# Nanobody variants against a Micromonospora STAS domain-containing protein

Target, the STAS domain-containing protein from Micromonospora: MRWLSITPTVRATGTIVVVLHGSLRRADTTVLAETVGALLRTHRPTRMEMDVSRLLELEPGTAEAVLAVLGTAAREGTTIVVTHPSPRVRAQLSSAGAEGYLA

Starting nanobody binder, numbered sequentially along its chain: QVQLQESGGGLVQAGGSLRLSCTASGRTISTLYMGWFRQAPGKEREFVATVHISGRLTDYADSVKGRFTISRDNAKNTVYLQMNSLKPEDTAVYYCAARSTYIAGSGDLYEYWGQGTQVTVSS

The two are predicted to dock like this:
Amino acid sequence: MRWLSITPTVRATGTIVVVLHGSLRRADTTVLAETVGALLRTHRPTRMEMDVSRLLELEPGTAEAVLAVLGTAAREGTTIVVTHPSPRVRAQLSSAGAEGYLA
Amino acid sequence: QVQLQESGGGLVQAGGSLRLSCTASGRTISTLYMGWFRQAPGKEREFVATVHISGRLTDYADSVKGRFTISRDNAKNTVYLQMNSLKPEDTAVYYCAARSTYIAGSGDLYEYWGQGTQVTVSS
Repeated sequence: MRWLSITPTVRATGTIVVVLHGSLRRADTTVLAETVGALLRTHRPTRMEMDVSRLLELEPGTAEAVLAVLGTAAREGTTIVVTHPSPRVRAQLSSAGAEGYLA
Repeated sequence: QVQLQESGGGLVQAGGSLRLSCTASGRTISTLYMGWFRQAPGKEREFVATVHISGRLTDYADSVKGRFTISRDNAKNTVYLQMNSLKPEDTAVYYCAARSTYIAGSGDLYEYWGQGTQVTVSS
């Protein structure tokens, strides 16, 4: 089973870490956007990390939704990075134009 | 550690309304997914409602849709359940629950639970 899980945490430094596990499906893009948006509004962090070390894959069309979420955070003045992408996930995000966010 | 305390339960006539509150301590609810469950005597605990950390994404058991509304107020560290058009079958102990992880397709992995508040609906 490859259900998506999303776990937000706050480091002692104030950095927000959003850990993704499983597979990102089209049905999940709204909940991901709402999660990041809520964290930005509530905490106004200087830095946010989207930890994708356990993200297995992105369903077709979802990499663009991830790019949109990253852009929203950047537009609001948050340094946002995607951390620990596998080669597969890196390729998917790079193809959608998100390479500048990848660590 | 999160401690959850429910309040607002009581006795109400059928057709009436109650508002339950759940106040958290030890941690802000801003990174928690919150929900309400209930358990009637002799029955298994059942899902009632959940609210995403955004406050905008919600889900309800079919038996309460249109009658109950879940909401959250991060500034007060509190989650609410507004219960309208109450029926005798809504009689139960209502529990507040919280989890740190959203899981697509999952129903029942809540980490923190309150002690419960009794709601009794008379006919």

All structures and effects here were computed, by comparing predicted interfaces, and none was measured.

## I53G/S54N/L57Y/A104M

The I53G/S54N/L57Y/A104M variant was predicted to bind far less strongly than the running best, which was still the starting design. It could not be placed reliably on the target, so only the old contacts were informative.

In the binder's CDR2, Ile53 had rested against Thr35, Ala38 and Leu39 of a target helix. Binder Ser54 had hydrogen-bonded to target Glu34, and Leu57 had covered target Val31 and Glu34. In CDR3, Ala104 had formed a backbone hydrogen bond with Leu4 of a target strand. Glycine at 53 removed a hydrophobic side chain while the other swaps added bulk. Either kind of change could have spoiled the fit, and the swaps were dropped.

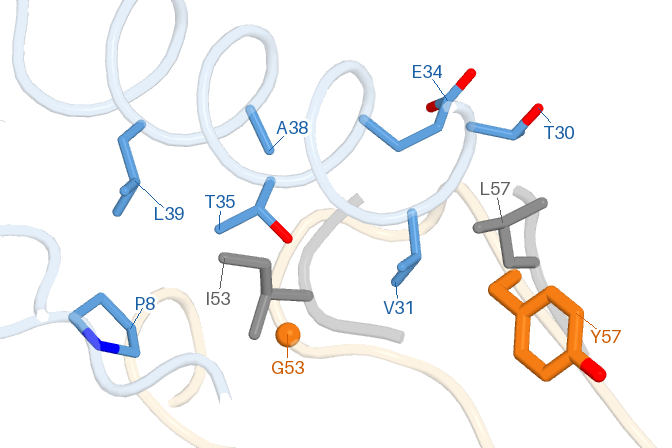
Swaps L57Y and I53G, with the variant laid onto the earlier design's pose near target Val31, Glu34, Thr35, Ala38 and Leu39; old side chains are gray, new ones orange and target residues blue. Here and below, any dashes link polar atoms that lie close in one sampled model; a bond that most other predictions lack is treated as absent in the text.

## Y33F/H52R/S100A/Y102H

With Y33F/H52R/S100A/Y102H, the binder was expected to engage the target much less readily than the running best, and its position became uncertain.

Binder Tyr33, in CDR1, had leaned on target Pro8. His52, in CDR2, had touched target Val31, Glu34 and Thr35 and hydrogen-bonded to Thr35. In CDR3, Ser100 had only grazed the target strand, whereas Tyr102 had paired its backbone with target Ile6 and contacted both Ile6 and Val31. A long, charged arginine may have fitted poorly in the histidine's place, and histidine at 102 offered less hydrophobic surface than tyrosine. The effects could not be separated, and nothing was kept.

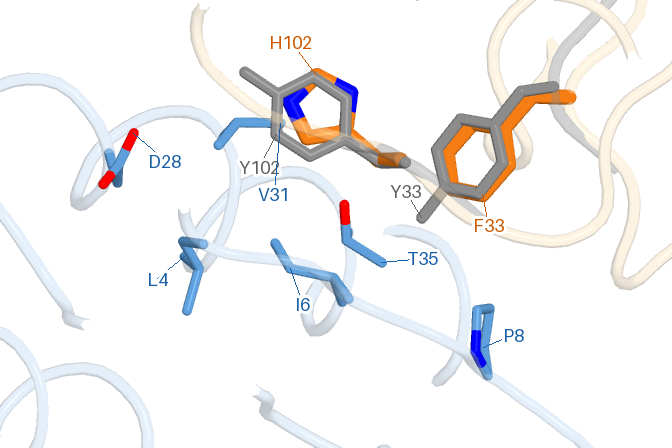
Swaps Y102H and Y33F, shown with target Ile6, Pro8, Val31 and Thr35.

## Y33W/L57Y/S100W/G105R

What Y33W/L57Y/S100W/G105R did to predicted binding, relative to the running best, was reduce it sharply. No dependable arrangement of the complex emerged.

Every swap enlarged a binder side chain. Tyr33 and Leu57 had already been in contact with the target, at Pro8 and at Val31 and Glu34 respectively. Ser100 had skimmed target Ile6, Thr7 and Pro8, and CDR3 Gly105 had brushed target Trp3. A slight contact does not necessarily mean there is room to spare, so crowding was a plausible cause, though it could not be traced to one position. The starting design stayed.

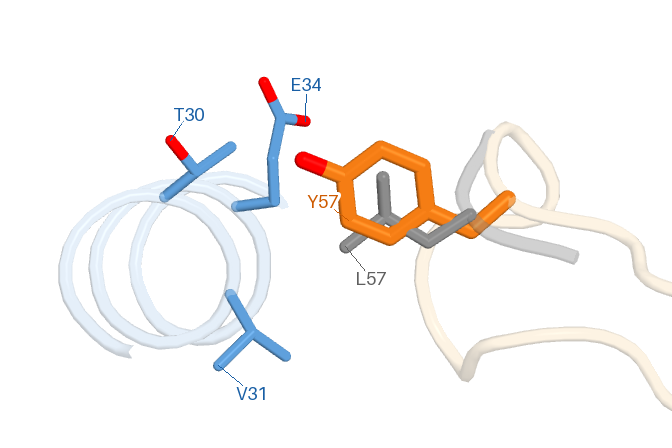
Swap L57Y, shown with target Thr30, Val31 and Glu34.

## T31D/I53G/R56S/T101I

The T31D/I53G/R56S/T101I variant was compared with the running best, and its computed binding was judged far worse. The way it sat on the target was left unresolved.

Binder Thr31, in CDR1, had touched target Pro8, a nonpolar partner poorly suited to aspartate. Glycine again removed the side chain that Ile53 laid against the helix. Binder Arg56, in CDR2, had formed a salt bridge with target Glu34, and Thr101, in CDR3, had hydrogen-bonded to target Thr7. Serine lacks the charge for the first interaction, and isoleucine has no hydroxyl to offer the second. These losses may have added up, and the variant was set aside.

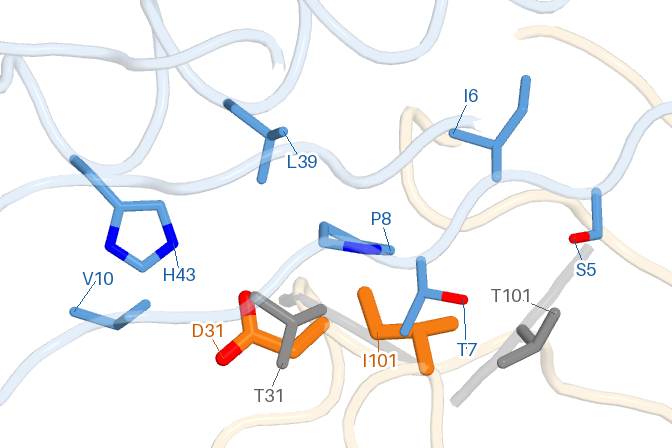
Swaps T101I and T31D, with the variant laid onto the earlier design's pose near target Ile6, Thr7, Pro8 and His43.

## R56Q

The binder with R56Q was predicted to underperform the running best. Binder Arg56 had sat in a mixed electrostatic setting, paired with target Glu34 but also close to the positive charge of target Arg41. Neutral Gln56 removed both the attraction and the potential repulsion, and it only just reached Glu34. The result suggested that the salt bridge was worth more than the nearby like charge cost. Arg56 was retained.

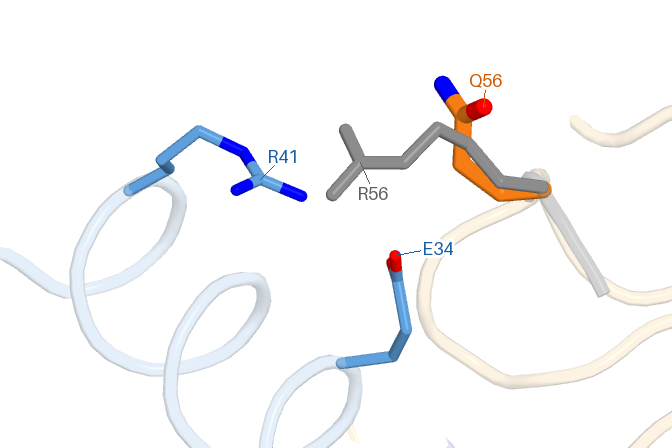
Swap R56Q, shown with target Glu34 and Arg41.

## I53W/S100T/I103V/A104V

The I53W/S100T/I103V/A104V variant seemed, in the prediction, to bind much more weakly than the running best. It found no convincing placement.

Tryptophan may have been too large for the patch of target Thr35, Ala38 and Leu39 that binder Ile53 had occupied. In CDR3, Ser100 and Ile103 had made only glancing contacts, the latter with target Leu4 and Ser5, while Ala104 had been bonded to the Leu4 backbone. Branched side chains at 100 and 104 could also have disturbed the loop's fit along the strand. None of the swaps went forward.

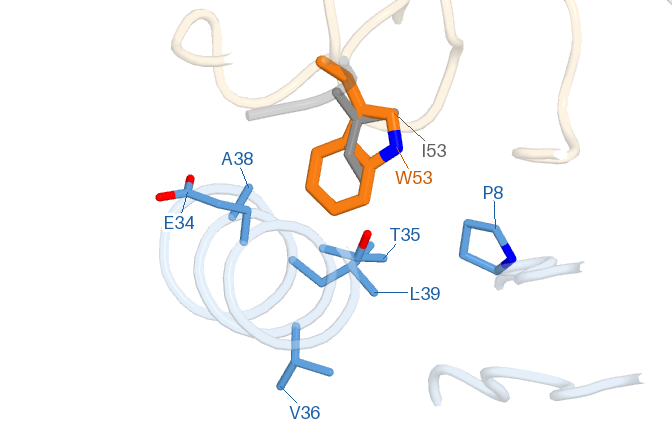
Swap I53W, shown with target Glu34, Thr35, Ala38 and Leu39.

## A104S

Given A104S, the binder was expected to bind about as well as the running best. Binder Ser104 kept the backbone pairing with target Leu4 and added hydrogen bonds to the Leu4 backbone and to Arg25 in a target loop. It gave up the alanine's nonpolar contact with Leu4. Elsewhere, binder His52 lost touch with target Val31, and Ser54 lost its hydrogen bond to target Glu34. Gains and losses may have cancelled, and the running best was unchanged.

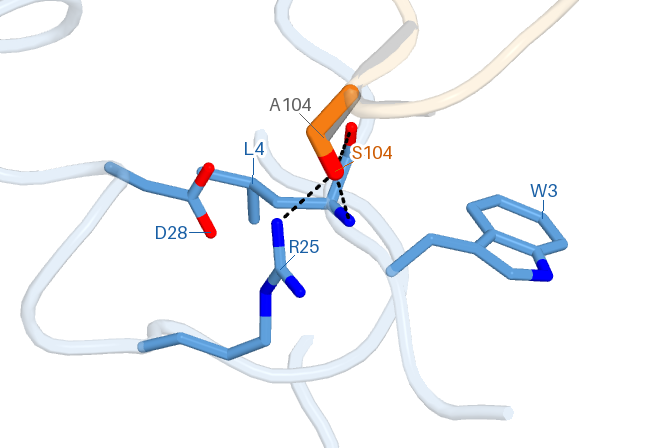
Swap A104S, shown with target Trp3, Leu4, Arg25 and Asp28.

## L57I

What L57I did to modelled binding, relative to the running best, was essentially nothing. Binder Ile57 lay against target Val31 and Glu34 just as leucine had, as might be expected of a hydrophobic side chain of the same size. The hydrogen bond from binder Ser54 to Glu34 disappeared without an evident net cost. The swap was not adopted at this point.

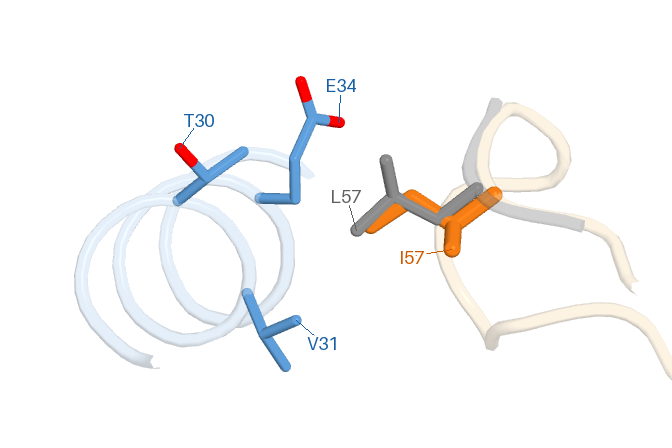
Swap L57I, shown with target Thr30, Val31 and Glu34.

## T31L/Y33K/Y102N/G105K

Set against the running best, T31L/Y33K/Y102N/G105K was judged worse in predicted binding. Some contacts grew: binder Leu31 reached target Val10 and His43 as well as Pro8, and Lys105 settled against target Trp3.

However, binder Lys33 made no lasting contact where tyrosine had met Pro8. Asn102 kept the backbone bond to target Ile6 but lost the packing against Ile6 and Val31. The binder also lost the His52 contact with Val31, the Ser54 bond to Glu34 and the Ala104 backbone bond to Leu4. Losing two aromatic rings and part of the strand pairing probably outweighed the new contacts. The variant was discarded.

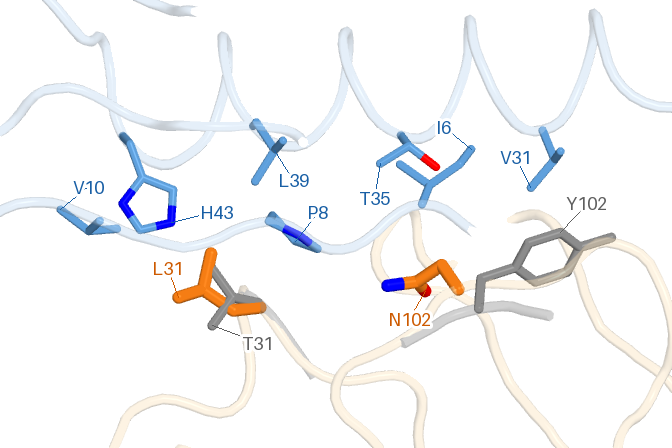
Swaps Y102N and T31L, shown with target Ile6, Pro8, Val10, Val31 and His43.

## Y33W

The binder with Y33W was predicted to outbind the running best. Binder Trp33 kept the contact with target Pro8 and also reached Thr35, spanning the strand and the helix, although binder His52 lost its contact with target Val31. Aromatic faces pack well against proline, and the wider indole ring plausibly buried more surface. The failure of the earlier variant containing Y33W therefore seemed to depend on the accompanying swaps. Y33W became the running best.

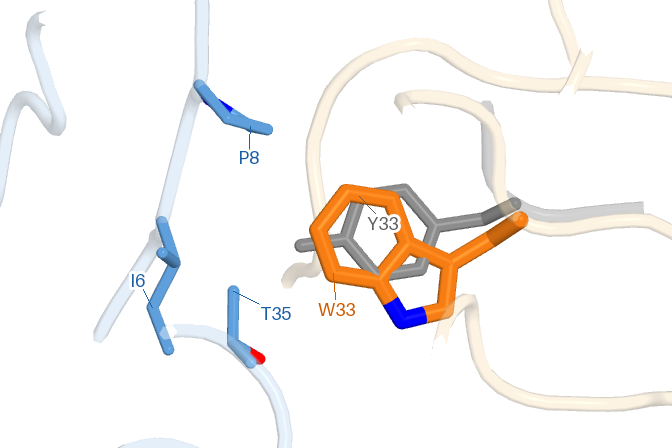
Swap Y33W, shown with target Ile6, Pro8 and Thr35.

## W33M/H52Y/R56Y/G105V

It seemed from the modelling that W33M/H52Y/R56Y/G105V bound far less strongly than the running best. No trustworthy complex was obtained.

Methionine replaced the binder ring that had spanned target Pro8 and Thr35. Tyrosine at 52 displaced the histidine that hydrogen-bonded to Thr35, and tyrosine at 56 could not form the salt bridge to target Glu34. Valine at 105 restricted a flexible position near target Trp3. The lost charge was a likely contributor, given R56Q, but its share was unknown. The Trp33 design stayed.

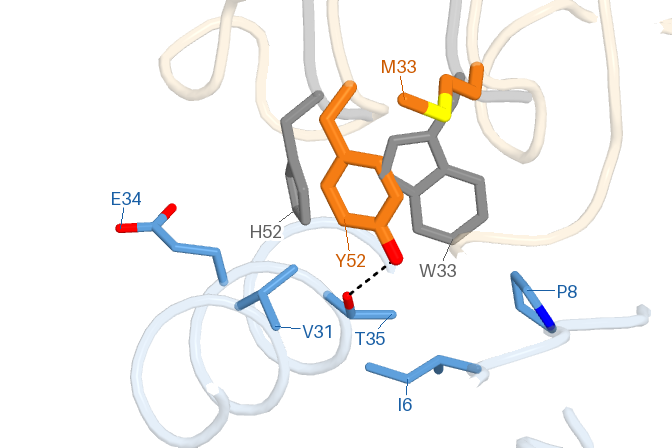
Swaps H52Y and W33M, shown with target Pro8, Val31, Glu34 and Thr35.

## L57I alongside Trp33

With L57I added, the binder was predicted to engage the target about as readily as the running best. In this background, binder Leu57 had touched target Thr30 as well as Val31 and Glu34. Ile57 kept only the latter two, and the bond from binder Ser54 to Glu34 vanished again. Neither lost contact appeared to matter much, and the running best stood.

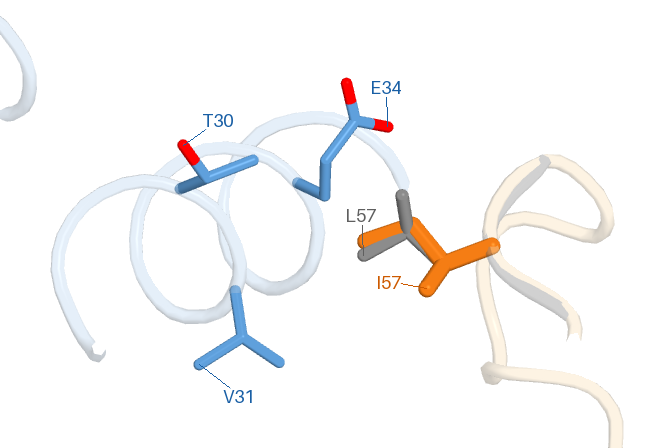
Swap L57I in the Trp33 design, shown with target Thr30, Val31 and Glu34.

## W33F/L57I/A104S/L109Y

What W33F/L57I/A104S/L109Y did to computed binding, relative to the running best, was improve it. Binder Phe33 kept a ring on target Pro8 but no longer reached Thr35. Ile57 held target Val31 and Glu34 while letting go of Thr30, and Ser54 lost its bond to Glu34. Ser104 again traded nonpolar contact with target Leu4 for hydrogen bonds to its backbone and to Arg25. Position 109, in CDR3, had no consistent target contact as either leucine or tyrosine.

L57I and A104S had each been neutral alone, and the contacts did not clearly explain the gain. The credit belonged to the combination, and all four swaps were carried forward.

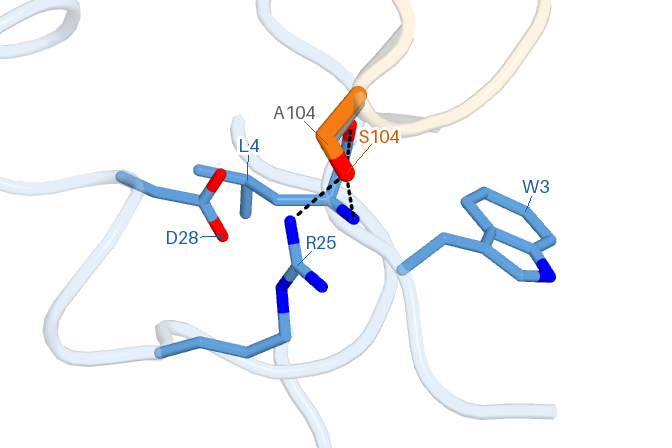
Swap A104S within the combined variant, shown with target Trp3, Leu4, Arg25 and Asp28.

## F33N/I57R/Y109L/Y110F

The F33N/I57R/Y109L/Y110F variant was weighed against the running best, and its predicted binding was judged much worse. Binder Asn33 lost the contact with target Pro8. Arg57 still touched target Val31 and formed a salt bridge with Glu34, but binder Arg56 lost its own, so the bridge had merely changed hands. Binder Ser30 gained a contact with target Thr42, while CDR3 positions 109 and 110 made no stable contact before or after.

The missing ring at 33 and competition between neighbouring arginines were plausible causes, although an indirect effect through CDR3 remained possible. The swaps were rejected.

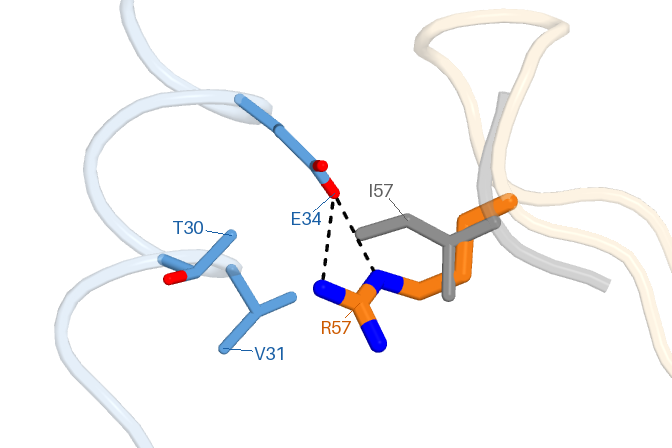
Swap I57R, shown with target Thr30, Val31 and Glu34.

## G107R

The binder with G107R was expected to outbind the running best. Neither glycine nor arginine at this CDR3 position made a persistent contact with the target, so the contacts did not explain the result. Replacing glycine can narrow the range of shapes a loop adopts, but that remained conjecture here. G107R was carried forward.

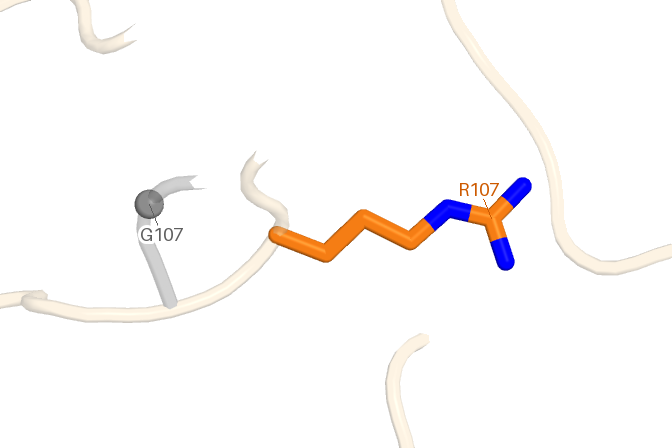
Swap G107R, with the old binder laid onto the new pose and no target residue close enough to be drawn.

## S54Y

The S54Y variant appeared, as modelled, to bind far less strongly than the running best. Binder Ser54 had only lightly approached target Glu34, Ala38 and Arg41. Tyr54 pressed against Ala38 and Arg41, while neighbouring binder Ile53 lost its contact with Ala38. The large ring may have wedged CDR2 out of its preferred fit on the helix, so that its new contacts came at the expense of an existing one. Ser54 was retained.

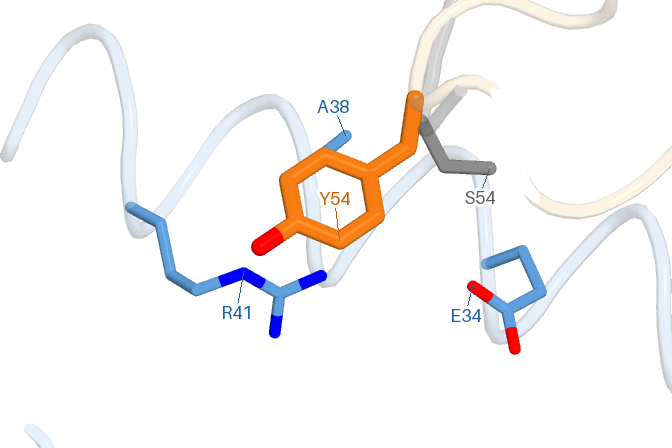
Swap S54Y, shown with target Glu34, Ala38 and Arg41.

## Final design

The best design overall carried Y33F/L57I/A104S/G107R/L109Y. It was predicted to bind far better than the starting nanobody, with a confidently modelled interface.

Final sequence: QVQLQESGGGLVQAGGSLRLSCTASGRTISTLFMGWFRQAPGKEREFVATVHISGRITDYADSVKGRFTISRDNAKNTVYLQMNSLKPEDTAVYYCAARSTYISGSRDYYEYWGQGTQVTVSS

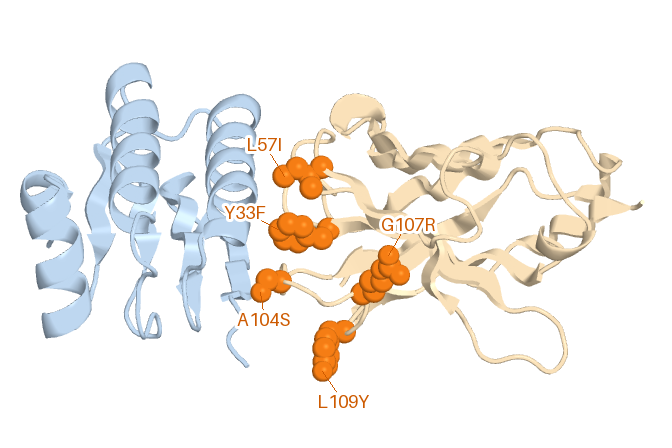
The whole final complex, with the target pale blue, the binder pale orange and side chains that differ from the start shown as orange spheres.

## What this target wants from a binder

The predictions favored a binder that held both the target's N-terminal strand and its helix. Along the strand, binder Tyr102 and Ser104 paired their backbones with target Ile6 and Leu4, and Thr101 hydrogen-bonded to target Thr7. The ring at 102 also covered Ile6 and Val31. Position 104 suited a small side chain, either alanine or serine, with serine adding a bond to target Arg25. Binder position 33 favored an aromatic ring against target Pro8: tryptophan improved on tyrosine, and phenylalanine served in the final combination.

On the helix side, binder Ser30 and His52 supplied hydrogen bonds to target His43 and Thr35. The favored designs had medium-sized hydrophobic residues at 53, against Thr35, Ala38 and Leu39, and at 57, against Val31 and Glu34, where leucine and isoleucine were interchangeable. Position 56 favored arginine for its salt bridge to Glu34. Position 54 did better with serine than with a bulky ring, although its hydrogen bond was dispensable. Away from direct contact, Arg107 helped for reasons the interface did not reveal.

The predictions argued most directly against neutralizing Arg56 or placing tyrosine at 54. Variants that removed the rings at 33 or 102, replaced His52, Ile53 or Thr101, or put tyrosine or arginine at 57 also fared poorly, but always with other swaps present, so those cautions were less certain.